Client: The target is the cytochrome c-type biogenesis protein H Ig-like domain-containing protein from Burkholderiales. Its site consists mostly of loops rich in proline and methionine, beside a few strand residues.

Target sequence: MARELQGALVEARERAGQPTQPAATEPSTGTAANGAGSSIQGRVTLADKVKALASPEDTVFVFARPMQGSKAPLAVLRKQVKDLPFDFMLDDSLAMSPAMSLSTAHEVQVGARISKSGNPMPQPGDLQGLTATVTVGAKDVRVEIGETVR

Starting minibinder, 68 residues: NAQEEIFMMFLEGMPLEDVEEEFRLVRRGMRRMARAGELSEELRRIFRRMLRRMRRLIRRKIRERLAQ

The two are predicted to dock like this:
């Protein structure tokens, strides 16, 4: 229902000449698995061993990148070190492209990186934490920032 | 918007071949939405803008490589 996201994408579907959608009384009622799974929720923490290396105003990027295909993340959220630890939700409202969003993926790697430069590309000296494979829809993903990017 | 700018910043840091693959993936996704009837005029304009920006970046990276 309403978690969406509502952006132009939803309205576009209704207006894109989909004569059956509005009238189709059957919409996908059984898409709850995928629809409910179009997001990732979790918590980002900072490991004690690297706390001294982070400044409060440094940017924290939280991202989900697909296990196959694109090398760019499907969703990116921006916070600051002073917000840590924090809960997060990645969903299609944070998609970087309408064509490539969490709704288009099944498995992703979730990560968080502290950037001194504000550049979303990893730089030597940034601090990060990466998960193993996560299925889209997961709700208690834990990401601990504890490694230095070489 | 802010997400598109972050996307372009990622692409700036990628080698040419990876940017070319990202371009193909975005274009493929746009075509899939069009076949499904999900591509409004507004979305079409967004995709055209994104693909144009990506193509300019690809051309620039080609020139940079040839100038080495």
């Amino acid at each position: 229902m309403a978690r969406e996201l509502q952006g132009a994408l939803v309205e576009a579907r209704e207006r894109a000449g989909q004569p059956t959608q509005p009238a189709a009384t059957e919409p996908s009622t059984g898409t709850a698995a995928n629809g409910a799974g179009s997001s990732i929720q979790g918590r980002v923490t900072l490991a004690d061993k690297v706390k001294a290396l982070a400044s409060p105003e440094d940017t924290v990027f939280v991202f989900a990148r697909p296990m196959q295909g694109s090398k760019a993340p499907l969703a990116v959220l921006r916070k600051q070190v002073k917000d840590l630890p924090f809960d997060f939700m990645l969903d299609d409202s944070l998609a970087m492209s309408p064509a490539m969003s969490l709704s288009t993926a099944h498995e992703v790697q979730v990560g968080a990186r502290i950037s001194k430069s504000g550049n979303p590309m990893p730089q030597p000296g940034d601090l990060q934490g990466l998960t193993a494979t996560v299925t889209v829809g997961a709700k208690d993903v834990r990401v601990e920032i504890g490694e230095t990017v070489r | 918007n802010a997400q598109e700018e972050i996307f372009m910043m990622f692409l700036e840091g990628m080698p040419l071949e990876d940017v070319e693959e990202e371009f193909r993936l975005v274009r493929r996704g746009m075509r899939r939405m069009a076949r499904a009837g999900e591509l409004s005029e507004e979305l079409r304009r967004i995709f055209r803008r994104m693909l144009r920006r990506m193509r300019r970046l690809i051309r620039r990276k080609i020139r940079e490589r040839l100038a080495q």

Consultant: Every structure and effect here comes from a model's predictions, with nothing measured in a lab. Each mutant is made from the current lead, the best binder so far, and its mutations carry forward only if it takes over.

Client: Binder A36 has no stable contact, loop residue E38 grazes target A12 and A16, and I46 on helix 3 grazes target P98. How would A36L+E38K+I46L change engagement?

Consultant: It weakens predicted engagement. L46 rests against target P98, while L36 and K38 hold no lasting contact. These contacts don't explain the loss.

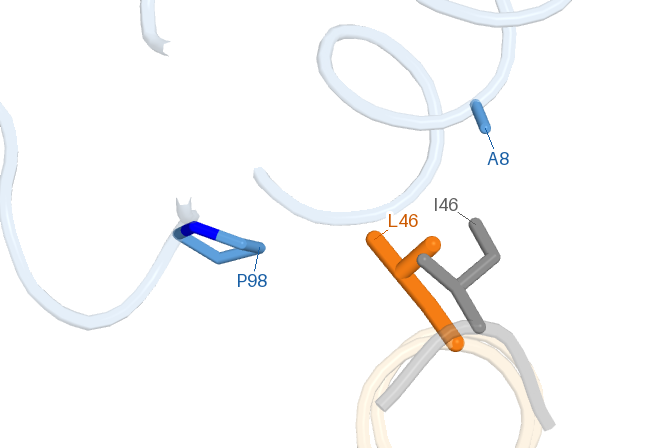
I46L beside target A8 and P98, with the old side chain gray, the new one orange and target residues blue. In every panel, a dashed line is a polar contact in that particular model; the text counts only contacts that most of the models share.

Client: Binder Q3, on helix 1, hydrogen-bonds to the backbone of target V76 and L94, and D18, on helix 2, forms a salt bridge with target K71. Is Q3L+D18E+E38Y a downgrade?

Consultant: Yes, a large predicted downgrade, with no reliable placement of the binder. Leucine's side chain cannot make glutamine's hydrogen bonds, a plausible cause, though the other mutations may contribute.

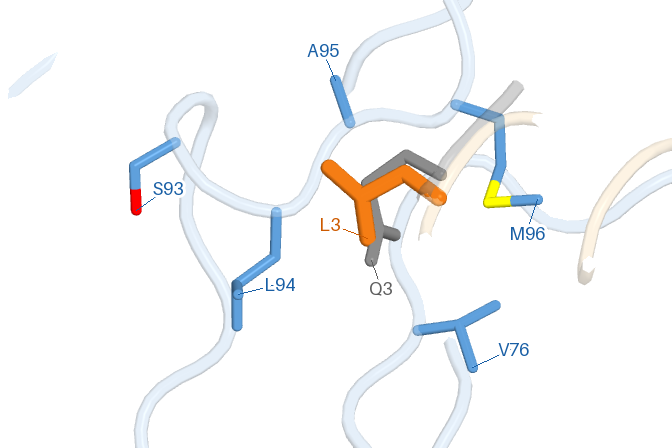
Q3L with target V76 and S93 through M96.

Client: Binder E21 has no stable contact, while E22 hydrogen-bonds to target S70 and the K71 backbone. Does E21F+E22D+I46V favour or disfavour binding?

Consultant: It favours predicted binding and becomes the current lead. F21 lies against target G69 and S70, D22 keeps the S70 bond, and V46 meets target P98. Covering the loop with an aromatic ring may help, but no mutation is isolated.

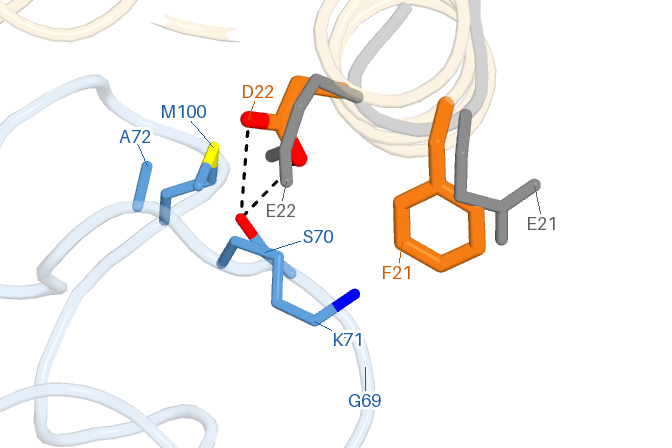
E21F+E22D with target G69 through A72 and M100.

Client: Binder F7 touches target A72, M96 and M100, F10 touches target P73, V76, P120 and M121, and F21 covers target G69 and S70. Gain, loss or no change from F7W+F10I+F21W?

Consultant: Essentially no predicted change, so the current lead stays. In a shifted pose, W7 spans target P73 through V76, A95 and M96, I10 loses target P73, and W21 hydrogen-bonds to the target's G69 backbone. The D18 salt bridge disappears, so gains and losses may cancel.

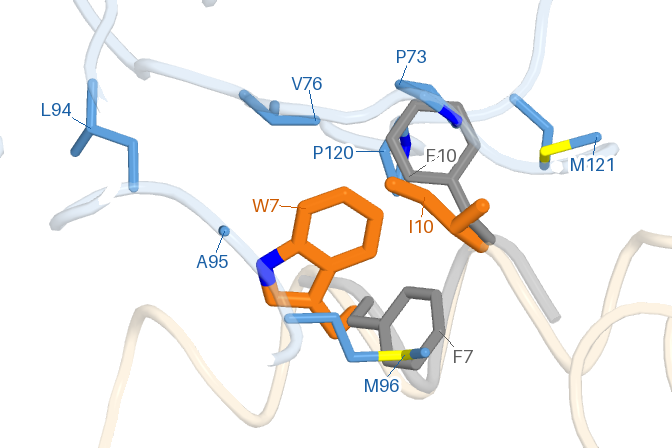
F7W+F10I with target P73, V76, M96, P120 and M121, the old binder overlaid on the new pose.

Client: Binder I6 contacts target V76 and R78, M9 contacts target P120, and D18 pairs with target K71. How would I6A+M9F+D18N change engagement?

Consultant: It greatly weakens predicted engagement, leaving no dependable pose. Alanine may leave a hydrophobic gap over target V76, although the accompanying mutations could also be responsible.

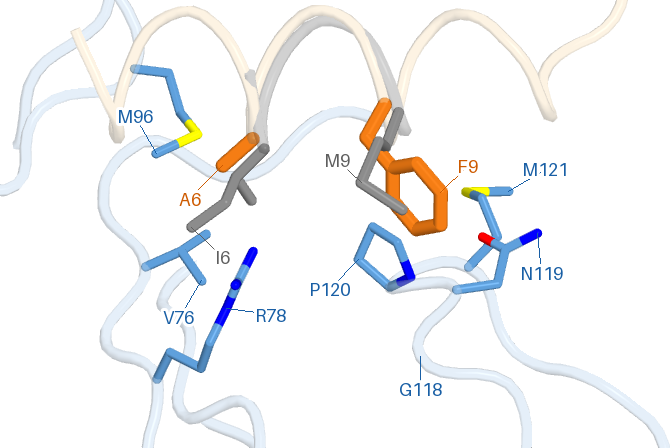
I6A+M9F with target V76, R78, M96 and P120, the mutant overlaid on the earlier pose.

Client: Binder Q3 bonds to the target backbone, M9 meets target P120, and G29 skims target A99. Should Q3E+M9K+G29A count as a downgrade?

Consultant: Yes, a steep one in the model. The pose moves, and although K9 retains target P120 and A29 meets target A99, E3 only brushes target L94 through M96. Glutamate lacks glutamine's hydrogen-bond donor, which probably matters facing backbone carbonyls.

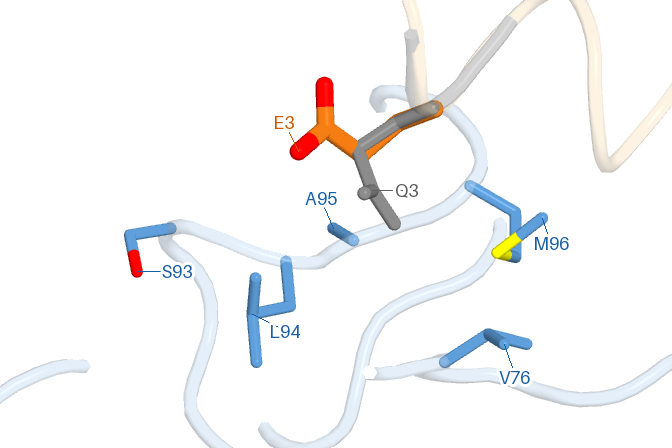
Q3E with target V76 and S93 through M96.

Client: Binder I6 sits against target V76 and R78, M9 against target P120, and D22 bonds to target S70. Does I6L+M9D+D22A favour binding?

Consultant: It strongly disfavours predicted binding. The binder shifts, with L6 against target V76, M96 and P120, and D9 also against P120. Both the S70 bond and the D18 salt bridge vanish. Those losses, or a charge beside nonpolar proline, may be the cost.

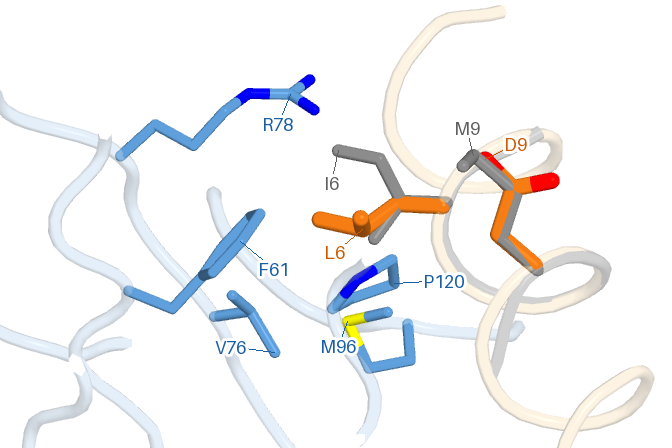
I6L+M9D with target F61, V76, R78, M96 and P120, the old binder overlaid on the new pose.

Client: Binder M50, on helix 3, touches target S97, Q3 holds the target backbone, and F21 covers target G69 and S70. Gain, loss or no change from Q3Y+F21T+M50N?

Consultant: A large predicted loss. In an altered pose, Y3 touches target L94 without the backbone bonds, T21 moves to target K71, and N50 to target M96. Tyrosine seems unable to stand in for glutamine, and removing the F21 ring may add to the damage.

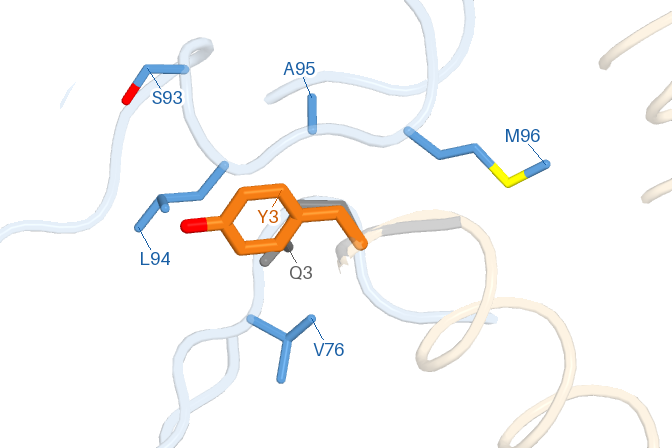
Q3Y with target V76 and S93 through M96.

Client: Besides its hydrogen bonds, binder Q3 leans on target L94 and M96, while V26 touches target M100. How would Q3A+V26A change engagement?

Consultant: It weakens modelled engagement. The binder repositions, with A26 still reaching target M100 but A3 hardly reaching target V76, L94 or M96. The missing backbone bonds are again the likely cause.

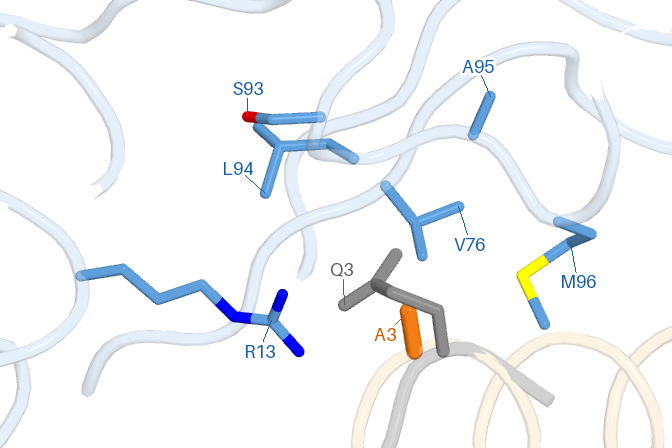
Q3A with target R13, V76 and S93 through M96.

Client: Binder M14, in the loop after helix 1, touches target M121, while Q3 bonds to target V76 and L94, and D22 to target S70. Is Q3I+M14Q+D22V a downgrade?

Consultant: Yes, a severe predicted downgrade, and the binder's position becomes uncertain. Isoleucine and valine side chains cannot hydrogen-bond, so polar anchors on both helices are probably lost together.

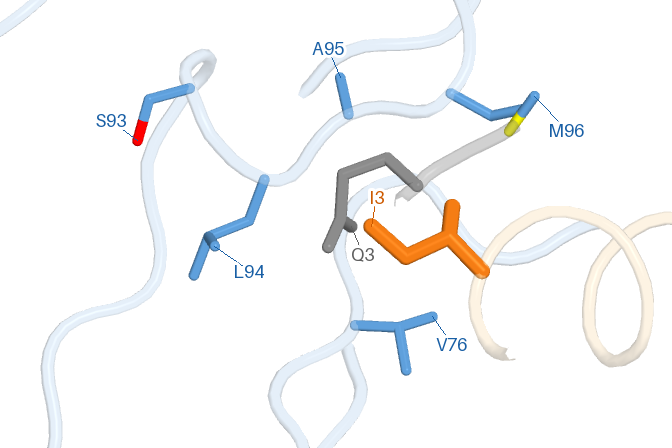
Q3I with target V76 and S93 through M96.

Client: Binder F7 nestles among target A72, M96 and M100, and M50 meets target S97. Does F7R+M50Q favour or disfavour binding?

Consultant: It disfavours predicted binding. The pose changes, and R7 keeps only target M96, while Q50 hydrogen-bonds to target S97 and the M96 backbone. Those bonds apparently cannot repay swapping a ring for a charge in a nonpolar patch.

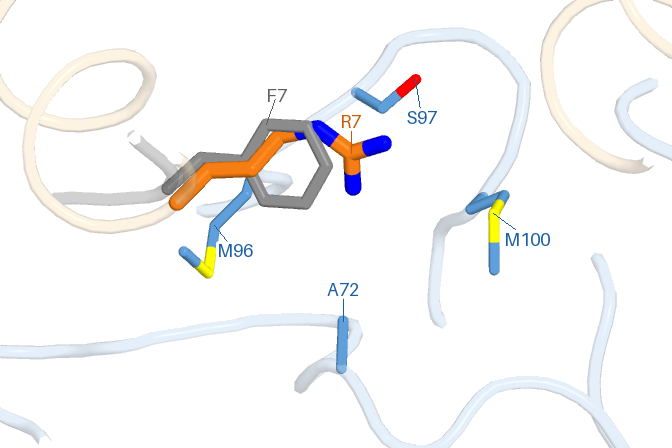
F7R with target A72, M96, S97 and M100.

Client: Binder M9 rests on target P120, and G13 just reaches target M121. Gain, loss or no change from M9L+G13V?

Consultant: A large computed loss. L9 keeps target P120 and V13 presses on target M121, so the contacts offer no explanation. Perhaps the end of helix 1 needs a backbone shape that glycine adopts more easily than valine.

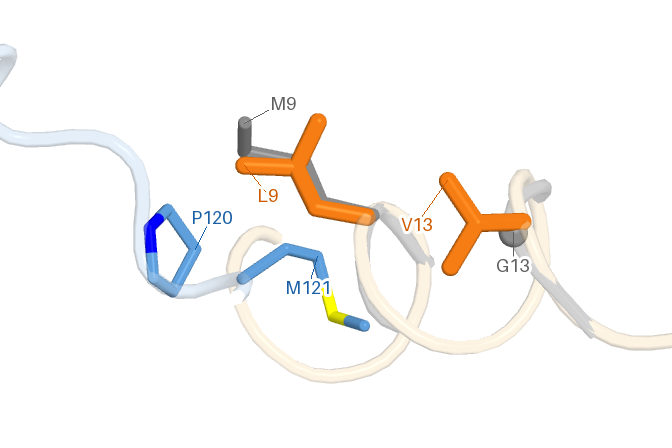
M9L+G13V with target P120 and M121, the old binder overlaid on the new pose.

Client: Binder D18 pairs with target K71, F21 covers target G69 and S70, and F47 on helix 3 contacts target P98 and A99. How would D18N+F21Y+F47H change engagement?

Consultant: It leaves predicted engagement about unchanged, and the current lead stays. With the pose adjusted, N18 touches target K71, Y21 keeps the same partners, and H47 hydrogen-bonds to target S97. The salt bridge appears dispensable here, though the new bond may be compensating.

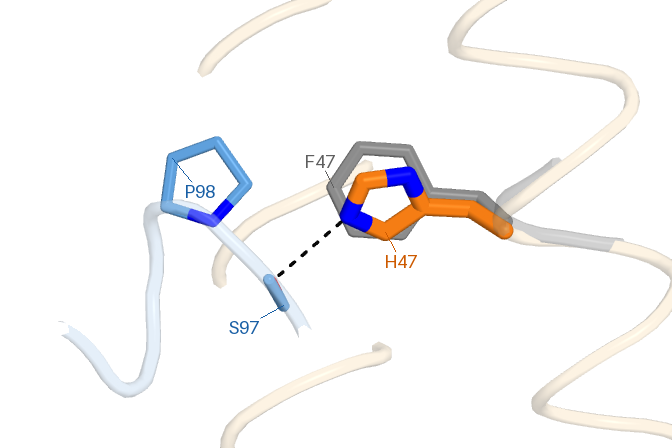
F47H with target S97 and P98, the old binder overlaid on the new pose.

Client: The binder's F7, F10 and F21 rings cover the patches around target M96, P120 and G69, respectively. Is F7M+F10M+F21M a downgrade?

Consultant: Yes, a major one by prediction. M7 loses target A72 and M100, M10 loses target V76, and M21 loses target S70. Hydrophobicity alone seems insufficient, as flexible methionine offers less flat surface than a ring.

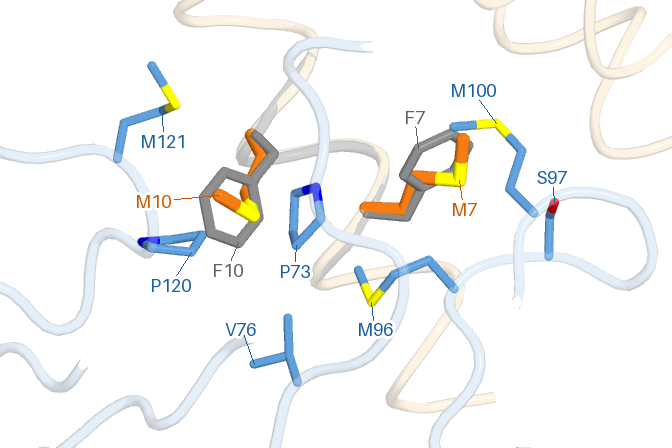
F7M+F10M with target P73, V76, M96, M100, P120 and M121, the old binder overlaid on the new pose.

Client: Binder A2 has no lasting contact, M9 touches target P120, and F10 touches target P73, V76, P120 and M121. Does A2E+M9Q+F10Y favour binding?

Consultant: It favours predicted binding, and these mutations join the current lead. E2 grazes target R78, Q9 keeps target P120, and Y10 trades target V76 for A72 and P122. Broader ring coverage or attraction to the arginine could explain it, but their shares are unknown.

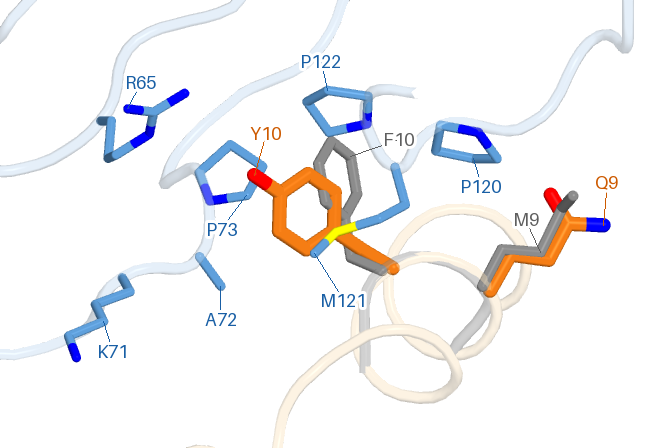
M9Q+F10Y with target A72, P73 and P120 through P122, the old binder overlaid on the new pose.

Client: Neither binder N1, at the chain's start, nor R32, on helix 2, stays in contact with the target. Gain, loss or no change from N1S+R32A?

Consultant: No appreciable change is predicted, and the current lead stands. S1 and A32 also lack stable contacts, presumably why they matter little.

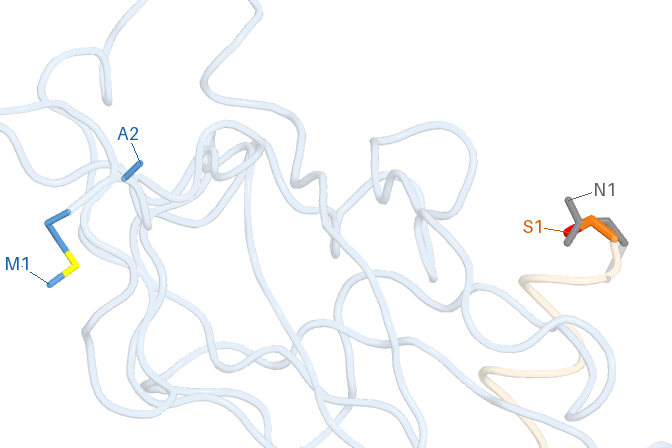
N1S with target M1 and A2.

Client: Binder I6 now touches target V76 and P120, Y10 spans target A72, P73 and P120 through P122, and F21 covers target G69 and S70. How would I6L+Y10K+F21Y change engagement?

Consultant: It sharply weakens predicted engagement, and no trustworthy pose emerges. Y10K is the main suspect, since it puts a flexible, charged chain where a ring lies between prolines, but it is not tested alone.

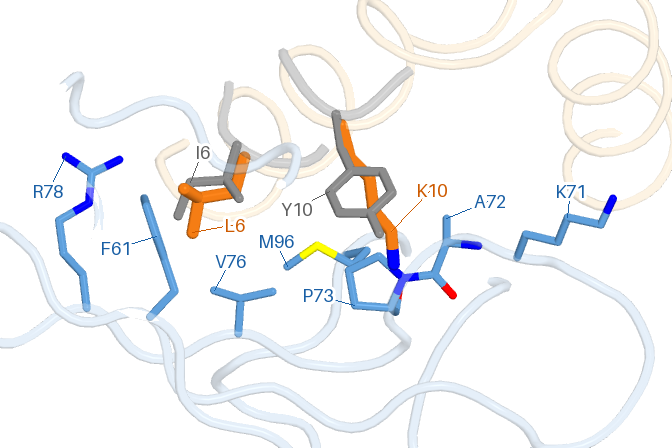
I6L+Y10K with target A72, P73, V76 and M96, the mutant overlaid on the earlier pose.

Client: Binder E2 brushes target R78, L25 on helix 2 contacts target A99 and M100, and A36 has no stable partner. Is E2P+L25H+A36L a downgrade?

Consultant: Yes, a large modelled downgrade. P2 and L36 make no lasting contact, and H25 only skims target S70, A99 and M100. The more polar histidine probably suits this patch poorly, and proline may disturb the start of helix 1.

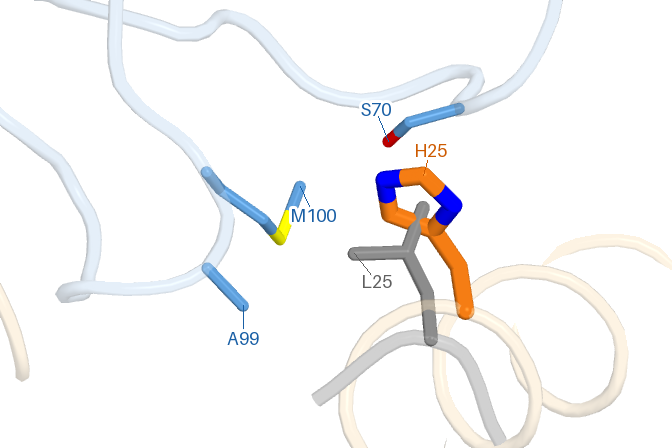
L25H with target S70, A99 and M100.

Client: Binder I6 lies against target V76 and P120, and M14 against target M121. Does I6L+M14F favour or disfavour binding?

Consultant: It favours predicted binding and becomes the current lead. L6 adds target M96, while F14 adds target K71 and A72, plausibly bridging two target loops. Neither earns sole credit, but the result suggests that the earlier I6L mutants suffer from their companion mutations.

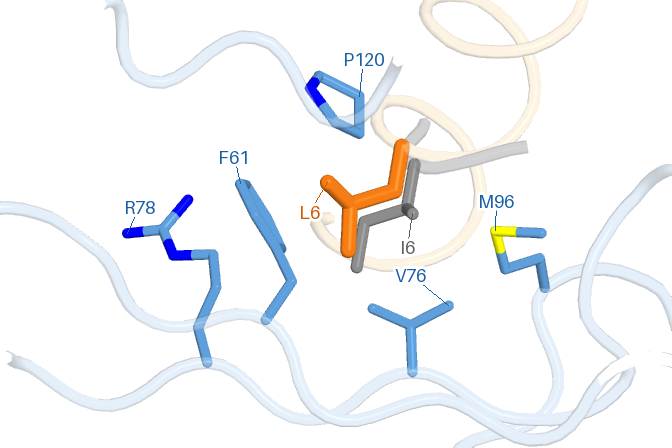
I6L with target F61, V76, R78, M96 and P120.

Client: Which design is best overall?

Consultant: The one carrying A2E+I6L+M9Q+F10Y+M14F+E21F+E22D+I46V. It is predicted to be far better than the start, with a confidently modelled interface.

Final sequence: NEQEELFMQYLEGFPLEDVEFDFRLVRRGMRRMARAGELSEELRRVFRRMLRRMRRLIRRKIRERLAQ

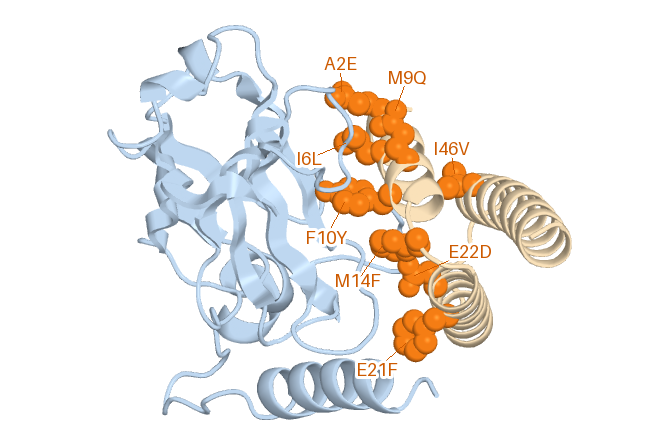
The final complex, with the target pale blue, the binder pale orange and side chains that differ from the start as orange spheres.

Client: What does this target want from a binder?

Consultant: The predictions favour glutamine at binder position 3, bonding to the backbone of target V76 and L94. Every mutant replacing it fares worse, although mutations always come in groups, so individual roles remain inferences. They also favour a nonpolar core: L6 against target V76, M96 and P120, and aromatic rings at 7, 10 and 14 over the target's A72, P73, M96 and M121.

Around that core, the favoured binder has a ring at 21 over target G69 and S70, a hydrogen-bonding side chain at 22 for S70, and leucine at 25 against target M100. Binder L43, V46 and F47 cover target P98. Binder E2 and D18 form salt bridges with target R78 and K71, respectively, though the latter seems negotiable.

The predictions argue against positive charges at binder 7 or 10, replacing the rings wholesale with methionine, and nonpolar residues at 22. Position 9 and G13 deserve caution, since M9L+G13V keeps its contacts yet is predicted to bind far worse.